Student: The target is the bacterial damage-inducible protein DinB: MYRTIDEFLTDWKMESDSTYKVLQALTDESLGQAVSPQDRTLGEIAWHIVTTLHEMMSRTGLVFDAPKVDEPVPSSAQTIAERYRQASEAMVEAIRQQWTDEMLQETNDMYGMQWTKAFTLSILIRHEIHHRGQMTVLMRQAGLRLPGVYGPSRDEM

The starting design is a 64-residue minibinder: SSQKTVENMSEEEMRALVESPSFDFFAPIAARQVAARINDEGVTERQRENLRTYLDFIKEEYKF

Predicted structure:
């Protein structure tokens, strides 16, 4: 669990840089890729990563400008990647301005549960990593070249 | 209210909450934590009934 904001921001920079690289590898054509008609498409999963920043972090009382869950999935892969970059930067700046290390142990009502801010941050990162993994499989199935995430991809070797 | 808790939500609000786009990711944690809250001495019987309803919605939606 994060004890300081700087511990989170260090992790977040590593993870968000990786997520942004993955999002930048999307094409408009790839956004329709899905395992089945009953499953989210690649575009829906990518956009879900973007809107989750506001979905989760606004419930902690953090105030920042980012895409909300009711915004439709963009048809442009470039838009998805750019909206993520902007949302991530806005969230980071808001945390630096509005939170202190001591606040990390404060609780919020998160989906009917009482989570500390530190726990919410850990769930935010885990949720993004999970969906980013789903994306890389779908992107491979769509024929895209992929950047590495924790090590090199097949396309980088 | 600015911090409406599930103990005070309508059933319609509870269903909307379990249908949140991110909820499936933490549904097992939610089920465990809500079940623990049902037994807390600090909740009223009305609040406890709402928590039971919410737990049922989680289990129904995610097949626990």
């Amino acid at each position: 669990m994060y004890r300081t904001i700087d511990e989170f921001l260090t992790d977040w920079k590593m993870e968000s840089d990786s997520t942004y690289k993955v999002l930048q590898a999307l094409t408009d054509e790839s956004l329709g890729q899905a395992v089945s008609p009953q499953d989210r498409t690649l575009g829906e999963i990518a956009w879900h990563i973007v809107t989750t920043l506001h979905e989760m972090m606004s419930r902690t009382g953090l105030v920042f400008d980012a895409p909300k869950v009711d915004e439709p999935v963009p048809s442009s892969a470039q838009t998805i990647a750019e909206r993520y970059r902007q949302a991530s930067e806005a969230m980071v700046e808001a945390i630096r301005q509005q939170w202190t290390d001591e606040m990390l142990q404060e609780t919020n009502d998160m989906y009917g549960m009482q989570w500390t801010k530190a726990f919410t941050l850990s769930i935010l990162i885990r949720h993004e990593i999970h969906h980013r993994g789903q994306m890389t499989v779908l992107m491979r199935q769509a024929g895209l070249r992929l950047p590495g995430v924790y090590g090199p991809s097949r396309d980088e070797m | 209210s600015s911090q409406k808790t599930v103990e005070n939500m309508s059933e319609e609000e509870m269903r909307a909450l379990v249908e949140s786009p991110s909820f499936d990711f933490f549904a097992p944690i939610a089920a465990r934590q809500v079940a623990a809250r049902i037994n807390d001495e600090g909740v009223t019987e009305r609040q406890r009934e709402n928590l039971r309803t919410y737990l049922d919605f989680i289990k129904e939606e995610y097949k626990f």

Where do they meet?

Tutor: Everything said here about structure and binding comes from computational prediction, not measurement. The target offers a helical surface including H48, T52, E55, I123, R126, H127 and H130, beside a strand-and-loop segment from D109 to W115. The binder meets these mainly with its second helix and N-terminal region. Mutations are always in the binder, and their contact partners are in the target. Each variant is compared with the parent sequence, the best design so far.

Student: V6 in the N-terminal loop touches target G112, F25 in helix 2 lies against I123, R126, H127 and H130, and Y54 in helix 3 hydrogen-bonds to the Y111 backbone. Suppose V6R, F25L and Y54V were present. Would the binder be poorer?

Tutor: Yes, it is predicted to be far poorer, with no reliable bound arrangement. Losing two aromatic interface residues may be costly, but the three mutations cannot be separated.

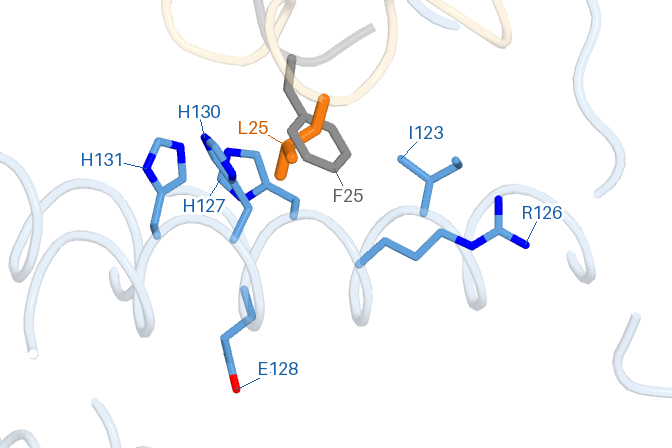
F25L near target I123, R126, H127 and H130, with the old side chain gray, the new one orange and target residues blue. Only one of the repeated predictions is pictured each time, with dashes for its possible hydrogen bonds; the text follows the consensus of the predictions, so the two can differ.

Student: Loop residue S20 and helix 2 residue F23 touch target Y111, while F26 contacts Y111, M113 and W115. Your verdict on S20V, F23Y and F26V: tighter, looser or the same?

Tutor: Looser, by prediction. Y23 keeps Y111 and V20 shifts to E55, but V26 misses M113. Binder D24 gains a salt bridge to R40, while S22 trades its T52 bond for one to Y111. Valine may leave the hydrophobic surface underfilled.

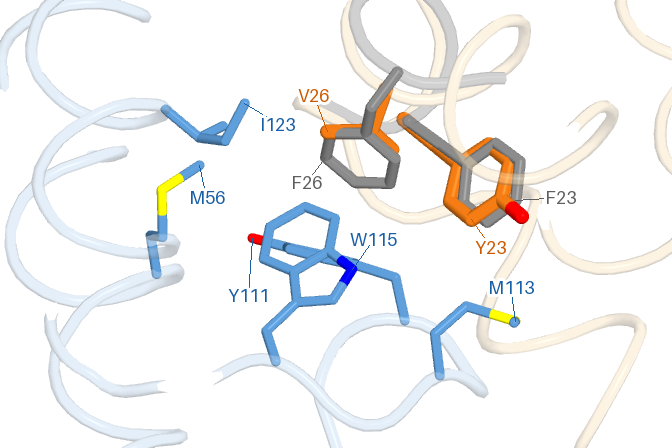
F26V and F23Y near target Y111, M113 and W115.

Student: V6 rests on target G112, and L17 in helix 1 on Y111. How would V6A with L17T change engagement?

Tutor: It strengthens predicted engagement, and this variant becomes the parent sequence. Both smaller residues keep the same partners, so the contacts do not explain the gain or show which mutation matters.

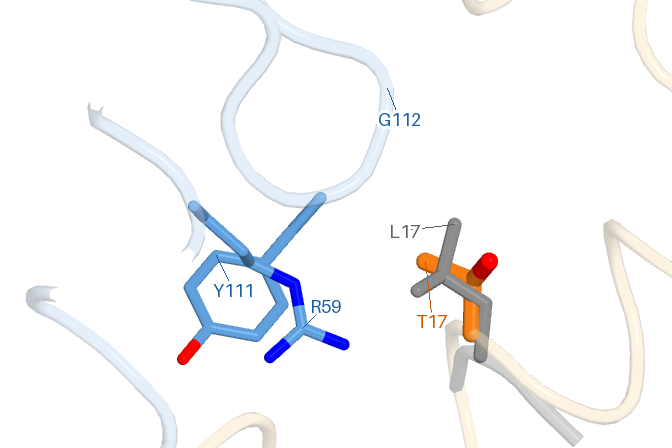
L17T near target Y111 and G112.

Student: S2 has no lasting contact, loop residue P21 touches target E55 and V69, and F25 covers the patch around H127. Would S2H, P21K and F25S make a poorer binder?

Tutor: Yes, far poorer in the model, which finds no convincing complex. Serine cannot replace a broad ring, and losing proline may loosen the approach to helix 2. Either could contribute.

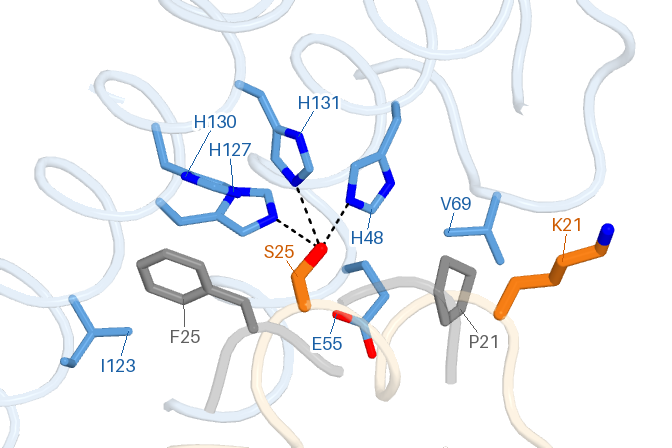
F25S and P21K near target E55, V69, I123 and H127.

Student: A6 touches target G112. In helix 2, S22 hydrogen-bonds to T52 and E55, and I29 grazes M113, F119 and I123. Tighter or looser with A6I, S22N and I29V?

Tutor: Much looser, as computed. I6 keeps G112, V29 only brushes M113, and binder S20 loses Y111. N22 adds hydrogen bonds to H48 and H127, so extra bonds do not guarantee improvement. Crowding at 22 is one possible cause.

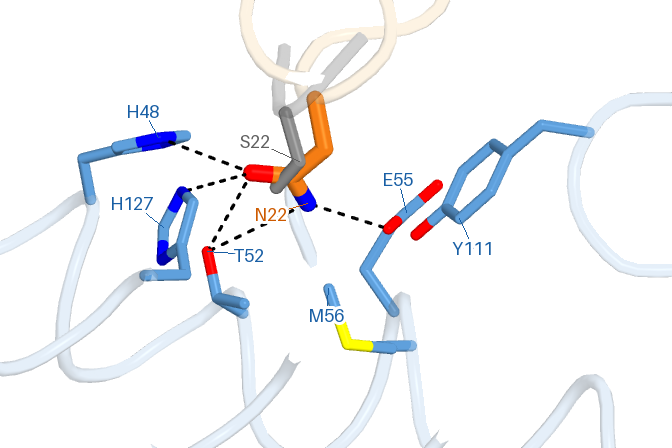
S22N near target H48, T52, E55 and H127.

Student: S22 bonds to target T52 and E55, and F26 lies on Y111, M113 and W115. What do S22A and F26I do to engagement?

Tutor: Predicted engagement is about unchanged, and the parent sequence stays. A22 makes only glancing contacts, I26 misses M113, and binder F25 loses I123. Isoleucine apparently supplies enough hydrophobic bulk in this combination.

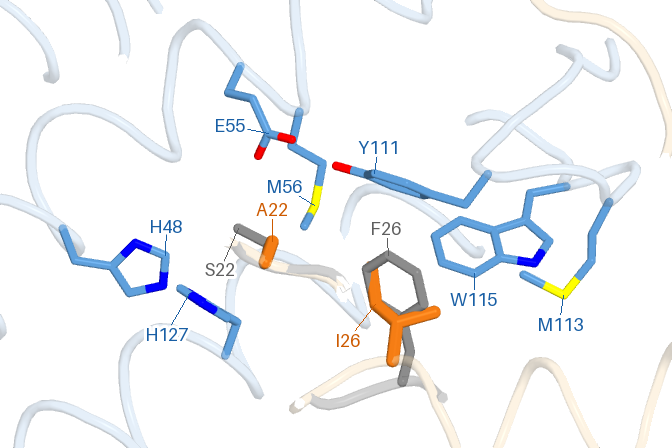
S22A and F26I near target E55, Y111, M113 and W115.

Student: Suppose only S22A were present, removing the hydroxyl that bonds to target T52 and E55. Would the binder be poorer?

Tutor: No, it is predicted to be about as good, and is not adopted. A22 keeps the backbone hydrogen bond to E55, so the hydroxyl seems dispensable.

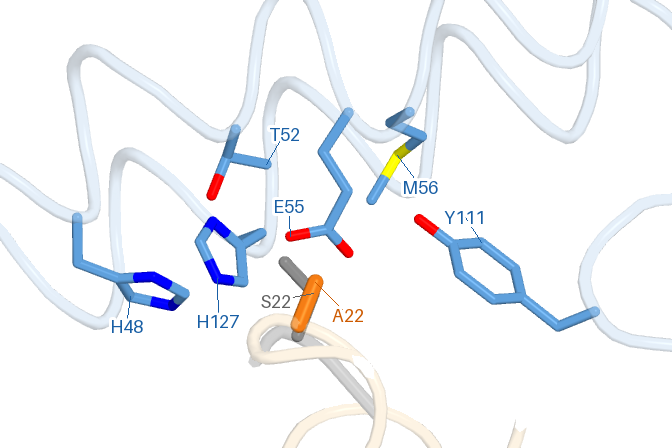
S22A near target H48, T52 and E55.

Student: Q3 has no steady partner, I29 grazes target M113, F119 and I123, and Q33 in helix 2 touches M113 and hydrogen-bonds to W115. Your verdict on Q3L, I29A and Q33H?

Tutor: Looser predicted binding. L3 finds no partner, A29 only skims M113, and H33 keeps M113 without the W115 bond. Binder F26 gains M56 and I123 as F25 loses I123 and R126, suggesting that the helix settles less favorably.

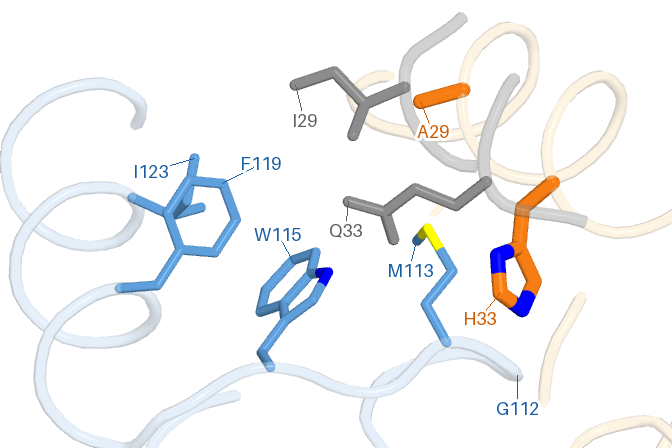
Q33H and I29A near target M113, W115, F119 and I123.

Student: P21 touches target E55 and V69, S22 bonds to T52 and E55, and A30 in helix 2 sits on M113. How would P21H, S22L and A30M change engagement?

Tutor: They weaken it greatly in the prediction, leaving no trustworthy pose. All three add bulk at the interface, which may keep helix 2 from seating.

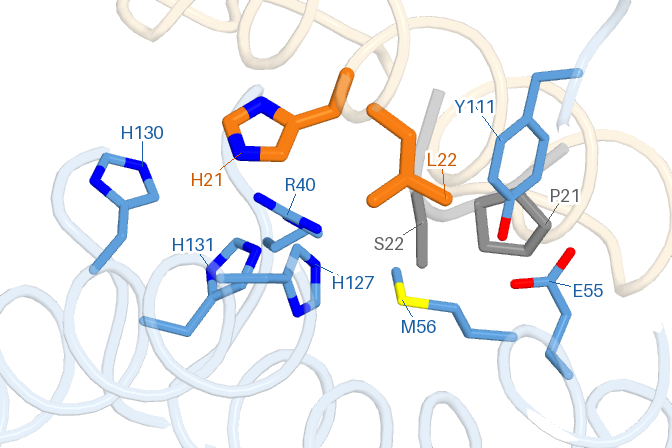
S22L and P21H near target E55, M56, Y111 and H127.

Student: S22 bonds to target T52 and E55, D24 in helix 2 scarcely reaches R40, and K63 near the C-terminus has no regular partner. Would S22A, D24E and K63G give a poorer binder?

Tutor: No, a better one by prediction, and it becomes the parent sequence. A22 keeps its backbone bond, E24 forms a salt bridge with R40, and binder S20 gains a hydrogen bond to R59. Since S22A alone was neutral, glutamate's longer reach is a plausible explanation, though G63 could contribute without touching the target.

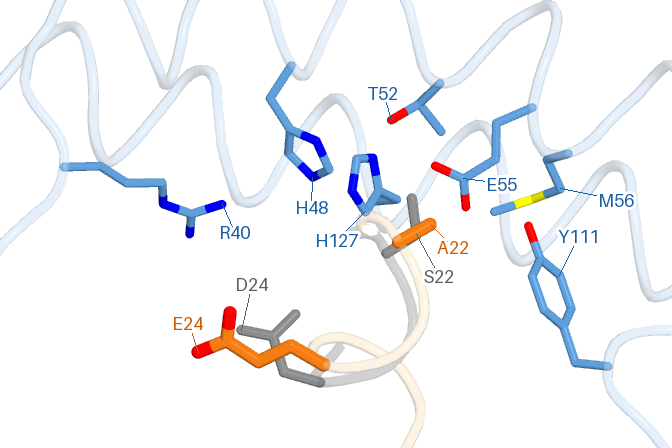
S22A and D24E near target R40, T52 and E55.

Student: T5, in the N-terminal loop, now touches target Q114. Is binding tighter, looser or the same with T5L?

Tutor: Tighter in the model, and T5L joins the parent sequence. Leucine contacts D109 and M113 as well as Q114. This single mutation suggests that a longer nonpolar side chain covers these strands better.

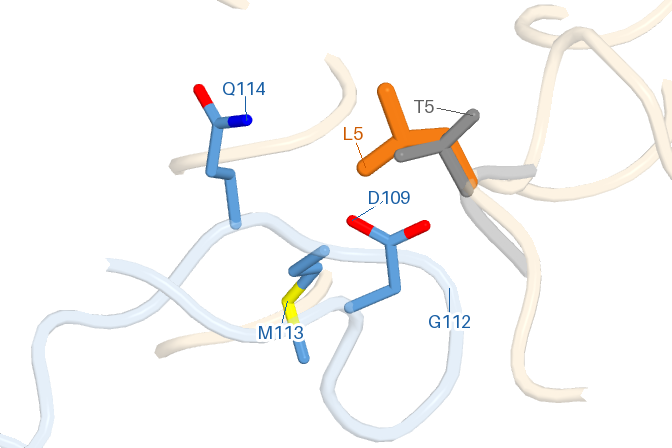
T5L near target D109, M113 and Q114.

Student: In this parent sequence, Q3 hydrogen-bonds to target R59 and touches D109, L5 spans D109, M113 and Q114, and E24 only grazes R40. How would Q3D, L5T and E24F affect engagement?

Tutor: They sharply weaken predicted engagement. D3 loses its partners and T5 retains only Q114, although F24 lies against R40 and H131. Reversing T5L probably hurts, and aspartate may be repelled by target D109.

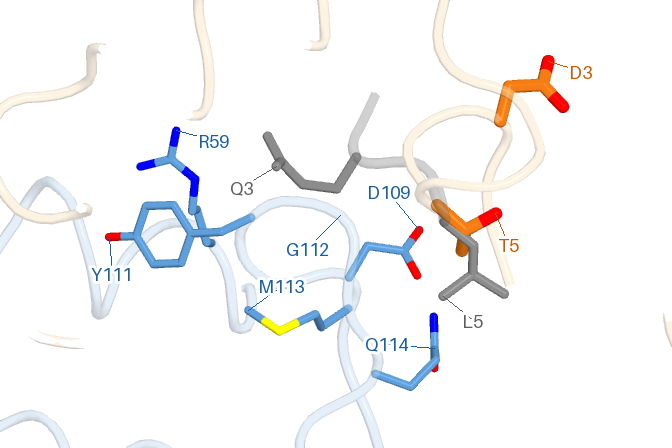
L5T and Q3D near target R59, D109, M113 and Q114.

Student: E19 in helix 1 has no steady contact, S20 touches target Y111, and Y54 bonds to that residue's backbone. Suppose E19K, S20P and Y54F were present. Would the binder be poorer?

Tutor: Yes, poorer as modelled. K19 stays unengaged and P20 touches E55 and Y111, but binder P21 loses E55 and V69. F54, lacking the hydroxyl, only brushes Y111. The missing bond or a reshaped loop could be responsible.

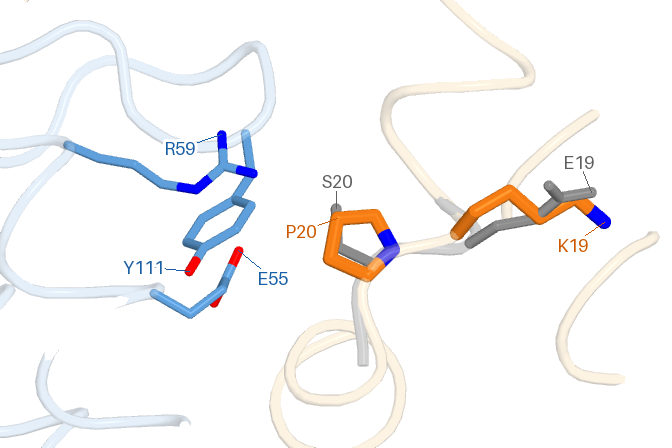
S20P and E19K near target E55, R59 and Y111.

Student: A22 holds target E55 through its backbone. What is the verdict on A22L?

Tutor: Looser, the prediction says. Leucine reaches H48, T52, M56, Y111 and H127, but the backbone bond disappears, and binder S20 and P21 lose their contacts. The larger side chain seems to prop the neighboring loop away.

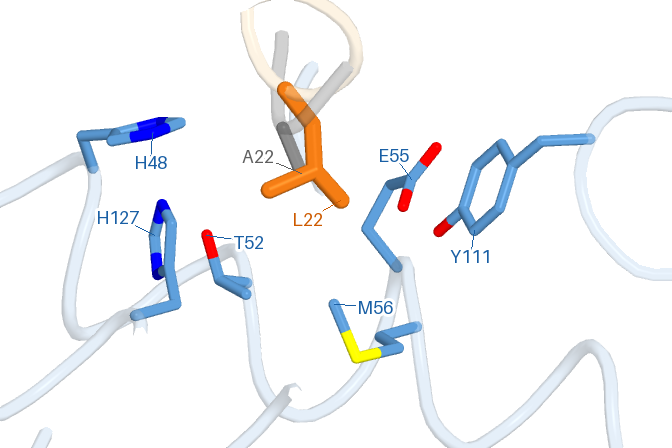
A22L near target H48, T52, M56 and H127.

Student: E24 grazes target R40, and Y54 bonds to the Y111 backbone. How would E24Q with Y54R change engagement?

Tutor: Computed engagement weakens greatly. Q24 has no stable partner, and R54 bonds to the G112 backbone instead. Binder A6 loses its own backbone bond to G112, and L5 loses M113 and Q114. Arginine may displace the N-terminal loop, though the lost charge at 24 could also matter.

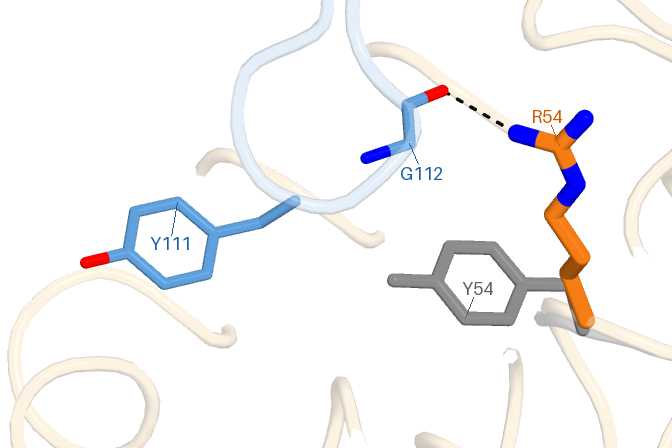
Y54R near target Y111 and G112.

Student: F23 rests against target Y111. Would F23W make the binder poorer?

Tutor: Yes, it is predicted to be much poorer, with no dependable bound pose. Tryptophan is still aromatic, so its larger ring probably does not fit, either against the target or within the binder.

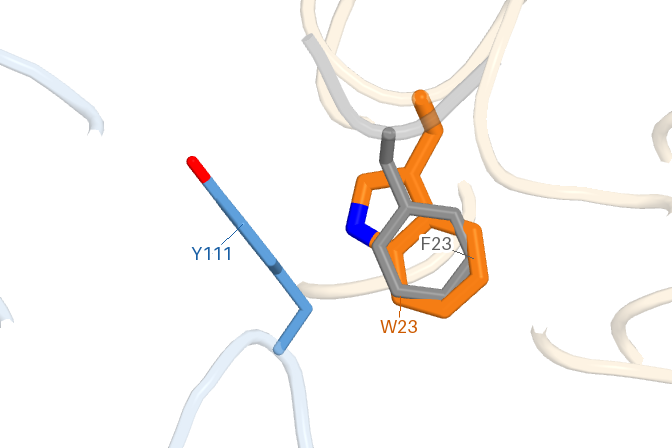
F23W beside target Y111.

Student: Back to A22 and its backbone bond to target E55. Tighter, looser or the same with A22R?

Tutor: Far looser in the model. Arginine makes a salt bridge with E55 and hydrogen bonds to T51 and T52, yet binder S20 and P21 lose their contacts, as with leucine. Complementary charge apparently cannot make up for excess size.

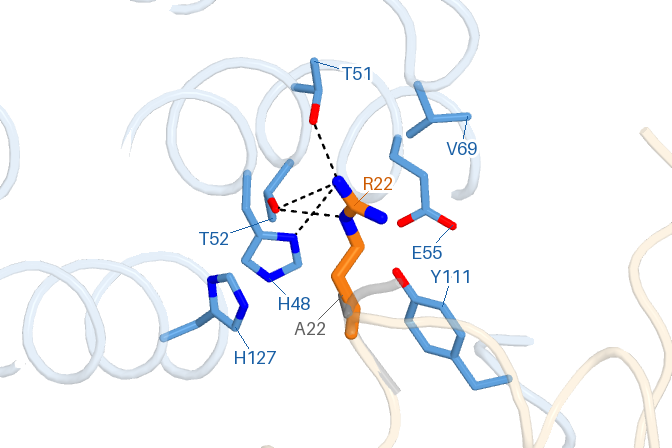
A22R near target H48, T51, T52 and E55.

Student: K4 skims target D109 and G112, while L5 lies on D109, M113 and Q114. What do K4A and L5N do to engagement?

Tutor: They weaken predicted engagement. A4 skims the same partners, but N5 only brushes D109, G112 and Q114, and binder M9 loses G112. That fits a preference for nonpolar bulk at 5, although K4A may contribute.

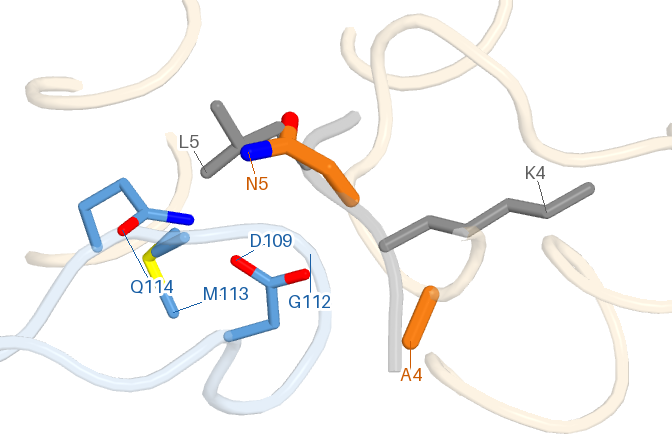
L5N and K4A near target D109, G112, M113 and Q114.

Student: Which design is best overall?

Tutor: The one carrying T5L, V6A, L17T, S22A, D24E and K63G, which has a confidently modelled interface and is predicted to bind far better than the start: SSQKLAENMSEEEMRATVESPAFEFFAPIAARQVAARINDEGVTERQRENLRTYLDFIKEEYGF

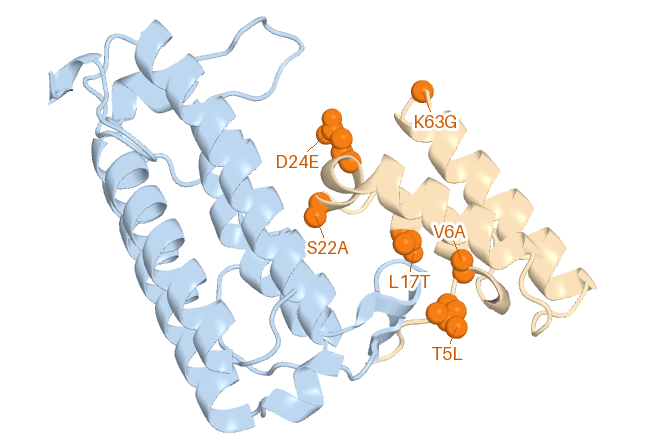
The final complex, with the target pale blue, the binder pale orange and side chains that differ from the start as orange spheres.

Student: So what does this target want from a binder?

Tutor: The predictions favor close coverage of target D109 to W115. Leucine at binder position 5 spans the strands, A6 bonds backbone to backbone with G112, and T17, S20, F23 and F26 gather around Y111. Position 23 suits phenylalanine, while 26 seems to tolerate isoleucine. Q33 bonds to W115 and Y54 to the Y111 backbone, and both look worth keeping, though neither was changed alone.

On the target's helices, they favor binder F25 against I123, R126, H127 and H130, P21 against E55 and V69, and alanine or serine at 22, small enough to let the backbone reach E55. The evidence for F25 and P21 also comes from combined mutations. Glutamate at 24 may help near R40, but its salt bridge does not persist.

The predictions argue against bulk at 22, tryptophan at 23, short polar residues at 5 and, less certainly, losing the rings at 25 and 54. New contacts appear to be a poor trade when they dislodge the neighboring ones.